A tyrosine lying on a strand, with arginines and lysines around it, marks the site that a 73-residue helical minibinder is modelled to cover on a DUF3465 domain-containing protein from Pseudomonadota. All structures and effects on binding here are a prediction model's presumably reasonable guesses, not measurements.

Target sequence: MMSSRFPALMLAGLTGLAASCLSSPAQARWGWKQEAPAASSMPATCNNQDFLNKQQDYENGGAKGDTPVHICGTVRAVSAKARHTRSGWHGYFYVTVAPNISIRIVTNLDEMHTPSWPWVNKGDQVEVVGRYYYDSYRKQGIDWTHRGTGKSWPIPGSVTVNGTKYD

Starting binder: VLRLDLDEVTDADRERVARLFDRAMAEDGGVDEEDLEDYFFTFLVLNLPDDFAEDFDDNFTEDFMAFYRRRNQ

Here is the predicted structure of the unmutated complex.
Amino acid sequence: MMSSRFPALMLAGLTGLAASCLSSPAQARWGWKQEAPAASSMPATCNNQDFLNKQQDYENGGAKGDTPVHICGTVRAVSAKARHTRSGWHGYFYVTVAPNISIRIVTNLDEMHTPSWPWVNKGDQVEVVGRYYYDSYRKQGIDWTHRGTGKSWPIPGSVTVNGTKYD
Amino acid sequence: VLRLDLDEVTDADRERVARLFDRAMAEDGGVDEEDLEDYFFTFLVLNLPDDFAEDFDDNFTEDFMAFYRRRNQ
Repeated sequence: MMSSRFPALMLAGLTGLAASCLSSPAQARWGWKQEAPAASSMPATCNNQDFLNKQQDYENGGAKGDTPVHICGTVRAVSAKARHTRSGWHGYFYVTVAPNISIRIVTNLDEMHTPSWPWVNKGDQVEVVGRYYYDSYRKQGIDWTHRGTGKSWPIPGSVTVNGTKYD
Repeated sequence: VLRLDLDEVTDADRERVARLFDRAMAEDGGVDEEDLEDYFFTFLVLNLPDDFAEDFDDNFTEDFMAFYRRRNQ
């Protein structure tokens, strides 16, 4: 009778403990996908560093989903032609939020009360509240820059241009 | 970072921009024709230095896109 034949007792213990440990962490992480309303995660005033930290998290692959942001800066460029998409007419411009860092701003013109596009110009000082999305380095931006809300996004946004708010 | 004299854009400049633009689109898995001009505008914003981008506009974009489409025929 070899003492090595007690592997059955060790195998039973290892099998039960290992399976339980691996299952529990995944179920706990599932609960975090039901995040409470995101209003508390949006800065009440302009906070470019908050945006830059979020952007870095997405670039590193550590963040998922869309997140509310509140940025300010100088308009670097404006695409003067409004574009018709499936969700309506859109205007696009770009805001410098830090040296050599600009971000695309998406405005749904059908959801806003604005003059004819464009109503921002290169060099304007702007403040933007909206939904930051990230698909890739070249396919990211801030949308939902209007007051209306919906099931998918409950946080009203806006664009303030030289002190005049549009939403 | 692109360095361009927007008052004196040469064919060599356009070809250099076109090669960089081709690489950018390939890295994103391609870009549909309907999105191409908007994608190029974003590409310019990301690749021109902040102090130089003051001068580019939709006209520069349209002129390049005409060149780019002829190049690819």

That tyrosine, target Tyr94, meets Phe41, Thr42 and Val45 of binder helix 2. Target Arg138 contacts helices 1 and 2, while target Arg76 engages the loop leading to helix 3. Each step edits the baseline, the best binder so far. Residues numbered above 73 always belong to the target, and all others named here to the binder.

In the starting binder, A24E/D28Q/D55W is predicted to reduce binding sharply. Ala24 originally rests against target Arg138, Asp28 hydrogen-bonds to Ser136 and touches Lys139, and Asp55 has no stable partner. The variant cannot be placed reliably, perhaps because longer side chains disturb the fit of helix 1.

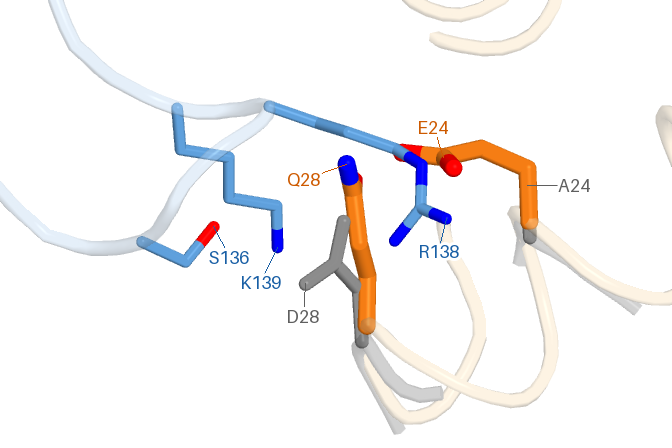
D28Q and A24E overlaid on the baseline pose near Ser136, Arg138 and Lys139, with old side chains gray, new ones orange and target residues blue. Throughout, dashed lines are the polar contacts of just the one model drawn; the text counts only contacts that most of the models share.

Relative to the baseline, D28W/T42F/A53Q is expected to bind far worse. The edits remove the groups through which Asp28 and Thr42 hydrogen-bond to target Ser136 and Tyr94, whereas Ala53 only grazes Lys122. No dependable pose emerges, suggesting that large rings may not fit where small polar residues sit.

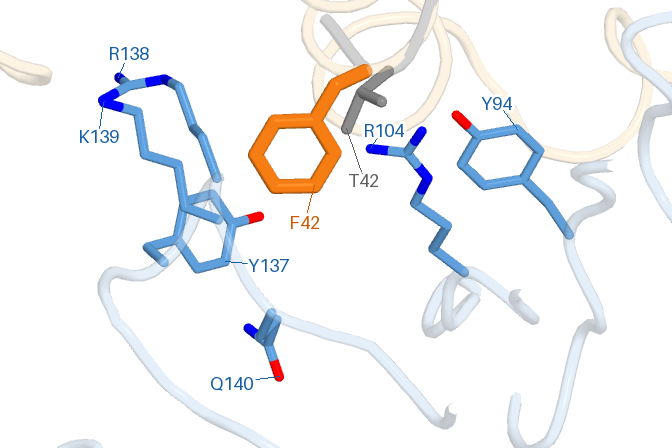
T42F overlaid on the baseline pose near target Tyr94, Arg104 and Tyr137.

The P49Y/F56Y variant is predicted to be much less able to bind. In the baseline, the Pro49 backbone hydrogen-bonds to target Arg76, and Phe56 of helix 3 brushes Ala77. The variant's placement is uncertain. Losing proline may loosen the loop, though the added hydroxyl at 56 could also interfere.

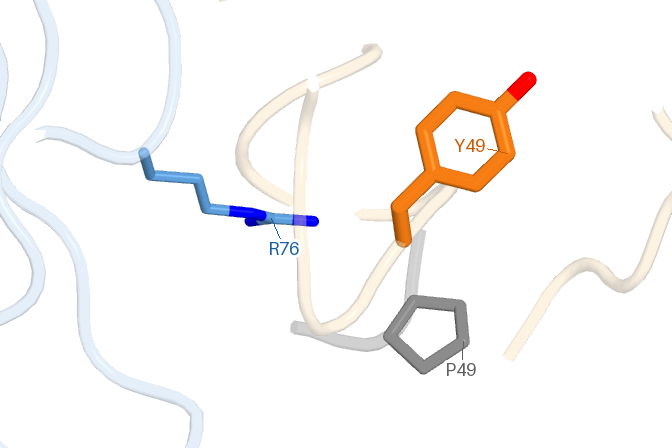
P49Y overlaid on the baseline pose beside target Arg76.

E54N versus the baseline gives the variant the advantage in predicted binding. Glu54 of helix 3 lies against target Lys122 without forming a salt bridge, and the shorter, neutral asparagine scarcely reaches it. These contacts do not explain the gain. E54N is carried forward.

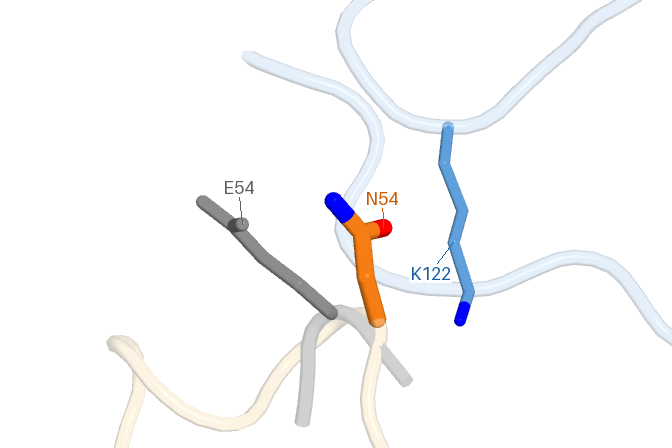
E54N beside target Lys122.

In this binder, Y39H/V45A/A53Y greatly weakens computed binding. On helix 2, Tyr39 leans on target Arg138 and Lys139, and Val45 covers Tyr94 while its backbone bonds to Arg76. Loop residue Ala53 has no lasting contact. The variant finds no convincing pose, possibly because smaller residues at 39 and 45 give up packing surface.

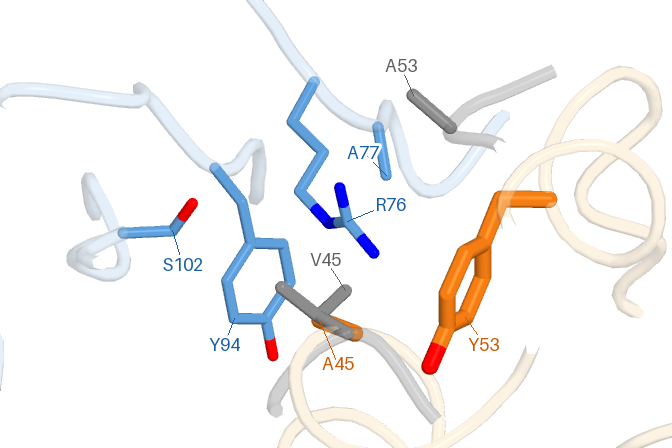
V45A and A53Y with target Arg76, Ala77, Tyr94 and Ser102.

Compared with the baseline, Y39W/F41A is modelled to bind far worse. Phe41 spreads over target Ala77, Val78, Ser79 and Tyr94, a patch alanine is too small to cover. That loss could explain the unresolved pose, but so could crowding by tryptophan where Tyr39 meets Arg138 and Lys139.

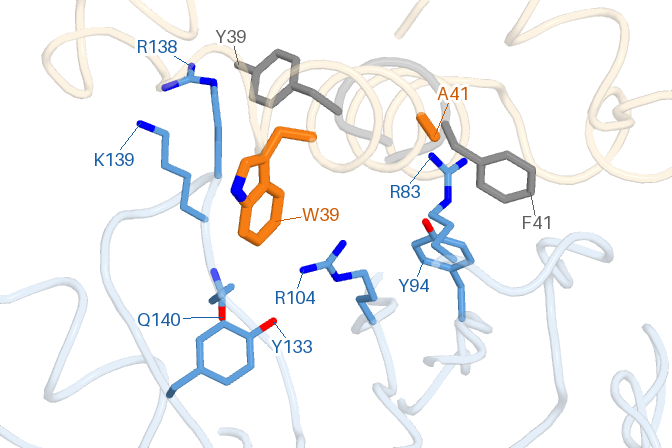
Y39W and F41A with target Arg83, Tyr94, Arg138 and Lys139.

L46S/P49D is expected to leave the binder much less able to bind. Leu46 of helix 2 nestles against target Tyr137 and Arg138, and the Pro49 backbone engages Arg76. No trustworthy complex results. Serine presumably sacrifices hydrophobic contact, and aspartate may relax the loop.

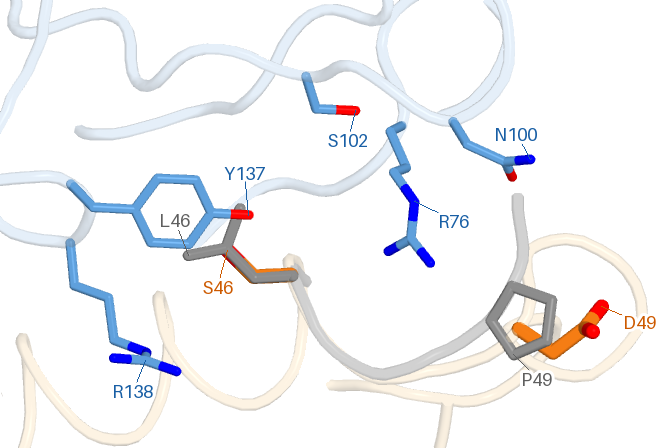
L46S and P49D with target Arg76, Tyr137 and Arg138.

Between M25K/D57E and the baseline, predicted binding favors the variant. Asp57 of helix 3 has no stable partner, but glutamate, one methylene longer, forms a salt bridge with target Arg76. Elsewhere, Asp50 gains a salt bridge to Lys122, the Phe52 backbone bonds to that lysine, and Asp58 bonds to the Ala80 backbone. Position 25 in helix 1 stays off the interface, so D57E seems the likelier cause, although it is not isolated. Both edits join the baseline.

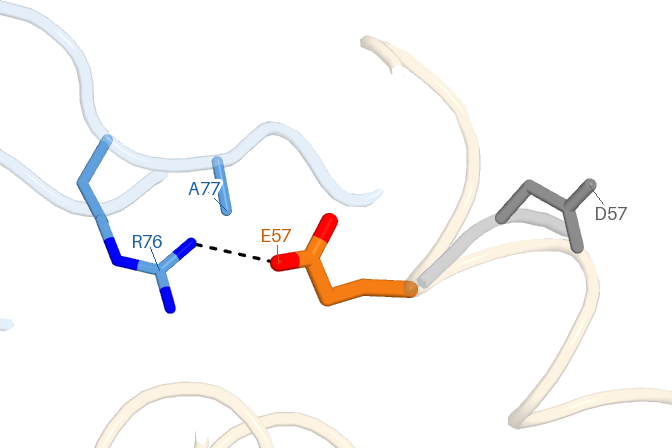
D57E near target Arg76 and Ala77, with the old binder overlaid on the new pose.

In this binder, E37Y/F52I is predicted to cut binding severely. Glu37 of helix 2 forms a salt bridge with target Arg83, which tyrosine cannot reproduce. Branched isoleucine might also distort the loop where the Phe52 backbone meets Lys122. The variant has no reliable placement.

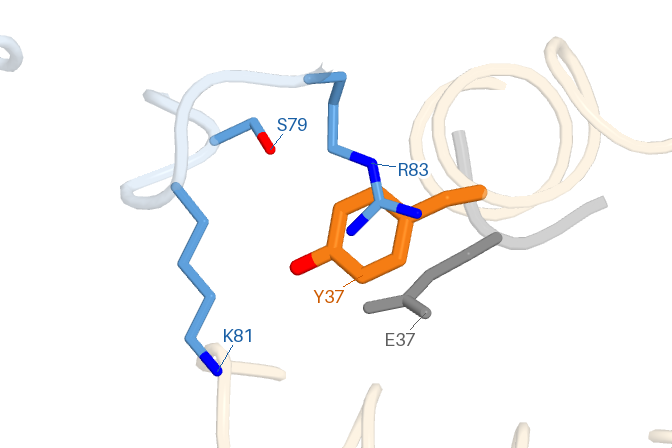
E37Y with target Ser79, Lys81 and Arg83.

Relative to the baseline, E27Q/L44F/F52L is computed to bind far worse. Glutamine removes the charge that pairs Glu27 of helix 1 with target Arg138. Leu44 only skims Arg76, and Phe52 meets Lys122 through its backbone. The pose becomes uncertain, plausibly through the lost salt bridge or altered packing within the binder.

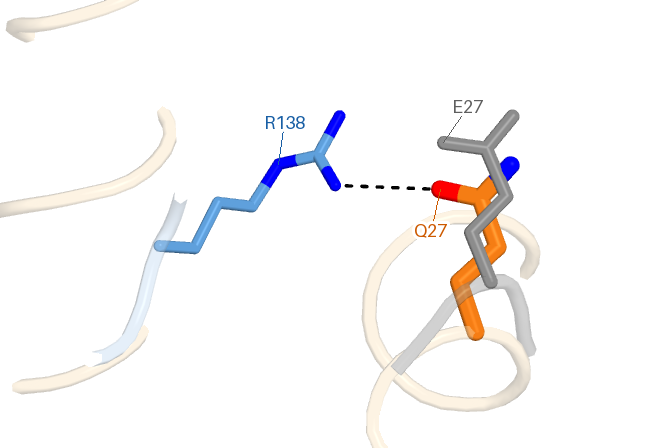
E27Q beside target Arg138.

The L6Q/E33D/D58V variant is predicted to be better able to bind. Positions 6, in a loop, and 33, in helix 2, make no steady target contact before or after. Asp58 touches target Ser79 and bonds to the Ala80 backbone, whereas valine offers Ala80 nonpolar packing. The Val45 and Pro49 backbones regain bonds to Arg76 and Val45 reaches Ala77, while Asp50 loses its salt bridges to Arg76 and Lys122. Better seating may outweigh those losses, but no single edit can be credited. All three are kept.

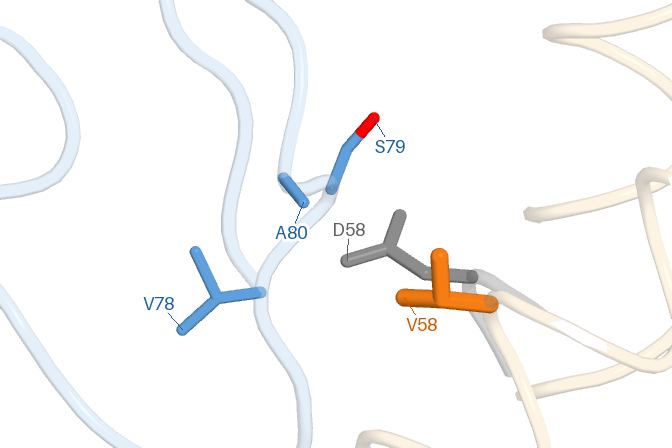
D58V with target Val78, Ser79 and Ala80.

D38S versus the baseline gives the baseline a large advantage in modelled binding. Asp38 of helix 2 forms salt bridges with target Arg83 and Arg104. Serine hardly reaches either, and the binder shifts, suggesting that a carboxylate between these arginines anchors the helix.

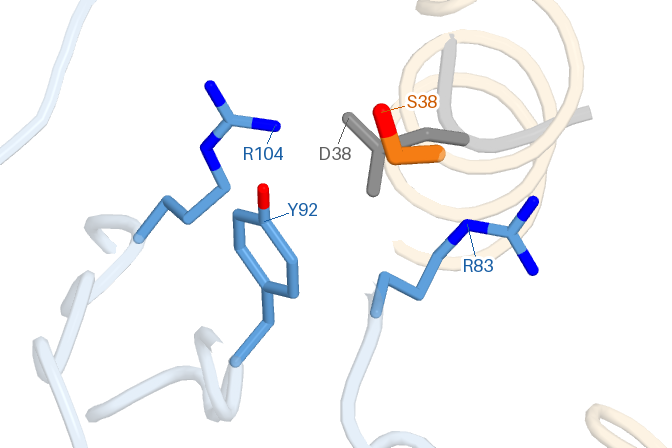
D38S with target Arg83, Tyr92 and Arg104.

In this binder, R16E/Y39I/N54G strongly reduces predicted binding. Ile39 loses the tyrosine's contacts with target Arg138 and Lys139. Asn54 by now packs against Ala77, Val78 and Lys122 and bonds to the Val78 backbone, whereas glycine merely brushes Lys122. Asp28 also moves from Lys139 to Arg138, and the Asp50 backbone releases Lys122. Position 16 stays off the interface, so the losses at 39 and 54 are the likelier causes.

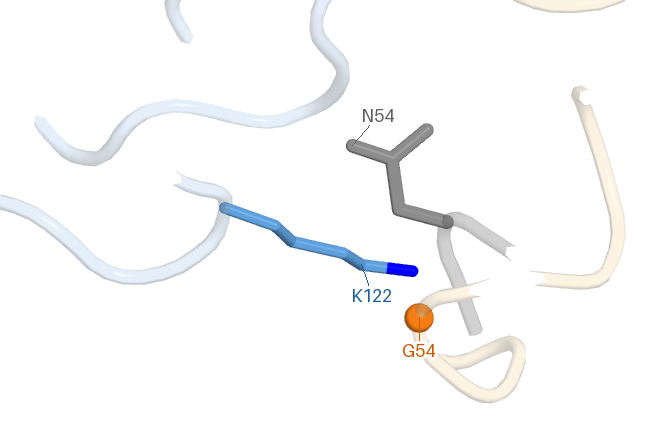
N54G near target Lys122, with the old binder overlaid on the new pose.

Against the baseline, D38Y/L46F is expected to bind far worse. Tyr38 lies against target Tyr92 and Arg104 and hydrogen-bonds to the latter, but the aspartate's salt bridges are gone. The pose changes, and residue 46 trades Tyr137 and Arg138 for Tyr94 and Ser102. The new aromatic contacts apparently fail to compensate.

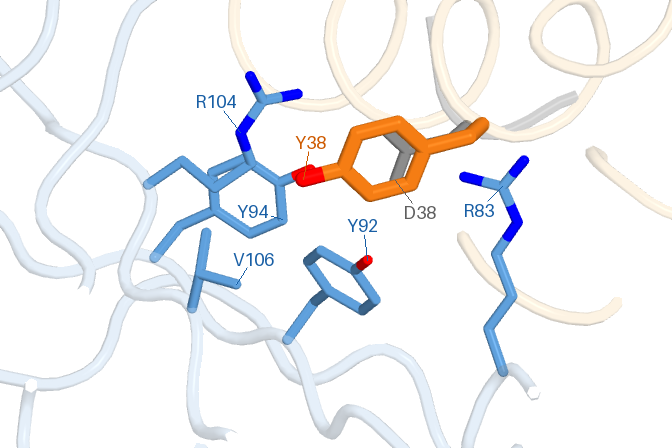
D38Y near target Arg83, Tyr92 and Arg104, with the old binder overlaid on the new pose.

V58Q is predicted to leave the binder about as able to bind as before. Valine's packing on target Ala80 gives way to glancing contact with Val78 and Ala80. Thr42 gains a hydrogen bond to Arg104 and Asp50 a salt bridge to Arg76, perhaps offsetting this. The baseline keeps Val58.

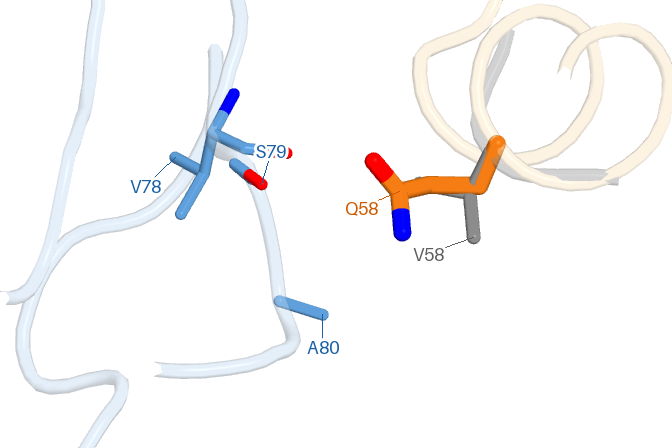
V58Q with target Val78, Ser79 and Ala80.

Between A53D/N54G and the baseline, computed binding heavily favors the baseline. Glycine gives up the hold of Asn54 on target Ala77 and Val78, and both new residues only graze Lys122. That lysine gains a salt bridge from Glu57 but loses its bond to the Asp50 backbone. Glycine may also destabilize helix 3, though N54G is never tested alone.

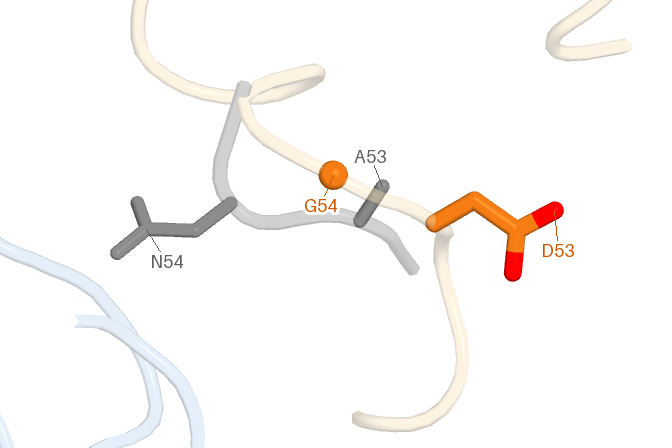
N54G and A53D, with the old binder overlaid on the new pose and no target residue near enough to draw.

In this binder, D50Y is predicted to reduce binding drastically. Loop residue Asp50 rests on target Arg76 and bonds to Lys122 through its backbone. With tyrosine, no credible pose is found, suggesting that a small acid suits this basic surface better than a bulky neutral ring.

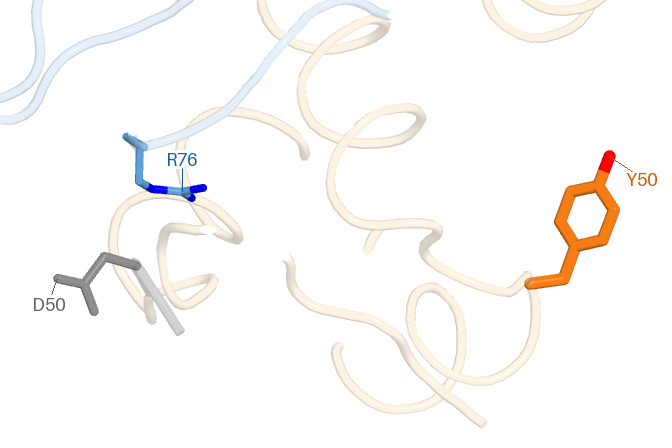
D50Y overlaid on the baseline pose beside target Arg76.

Relative to the baseline, D28E/E34Q/F41M is modelled to bind far worse. Asp28 bonds to target Ser136 and touches Lys139, Glu34 skims Arg83, and Phe41 covers Val78, Ser79 and Tyr94. The variant's pose is unresolved. Glutamate may overreach despite keeping the charge, or flexible methionine may replace the flat ring poorly.

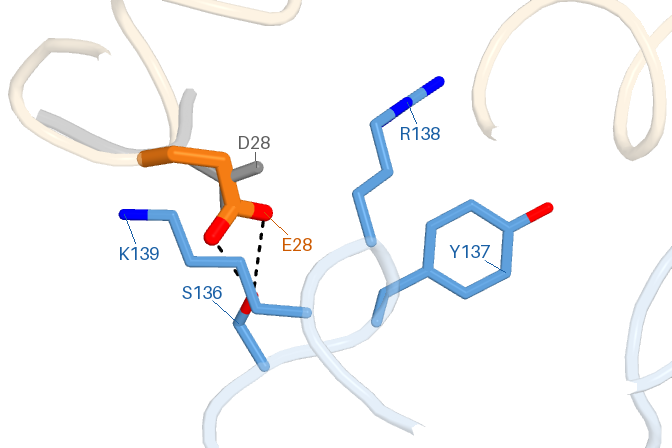
D28E with target Ser136, Tyr137, Arg138 and Lys139.

The best design overall carries L6Q/M25K/E33D/E54N/D57E/D58V and is predicted to bind far better than the start, with a confidently modelled interface.

Final binder: VLRLDQDEVTDADRERVARLFDRAKAEDGGVDDEDLEDYFFTFLVLNLPDDFANDFEVNFTEDFMAFYRRRNQ

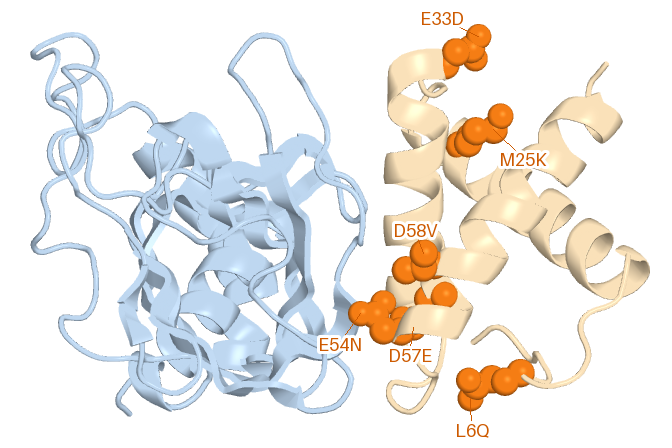
The final complex, with the target pale blue, the binder pale orange and side chains that differ from the start as orange spheres.

The predictions favor a binder that surrounds a largely hydrophobic center with well-placed acids. Phe41, Thr42 and Val45 cover target Tyr94, while Tyr39 and Leu46 pack around Arg138. Asp38 pairs with Arg83 and Arg104, Glu27 with Arg138, and Glu57 with Arg76, while a short Asp28 meets Ser136. The loop presents its backbone to Arg76 and Lys122, with aspartate favored at 50. Asparagine is preferred at 54, and valine and glutamine serve about equally at 58.

The clearest things to avoid, each seen in a single edit, are trading the acid at 38 for serine and placing tyrosine at 50. Combined edits argue, less specifically, against glycine at 54, longer residues at 28, and replacing Tyr39, Phe41, Leu46, Pro49 or Phe52.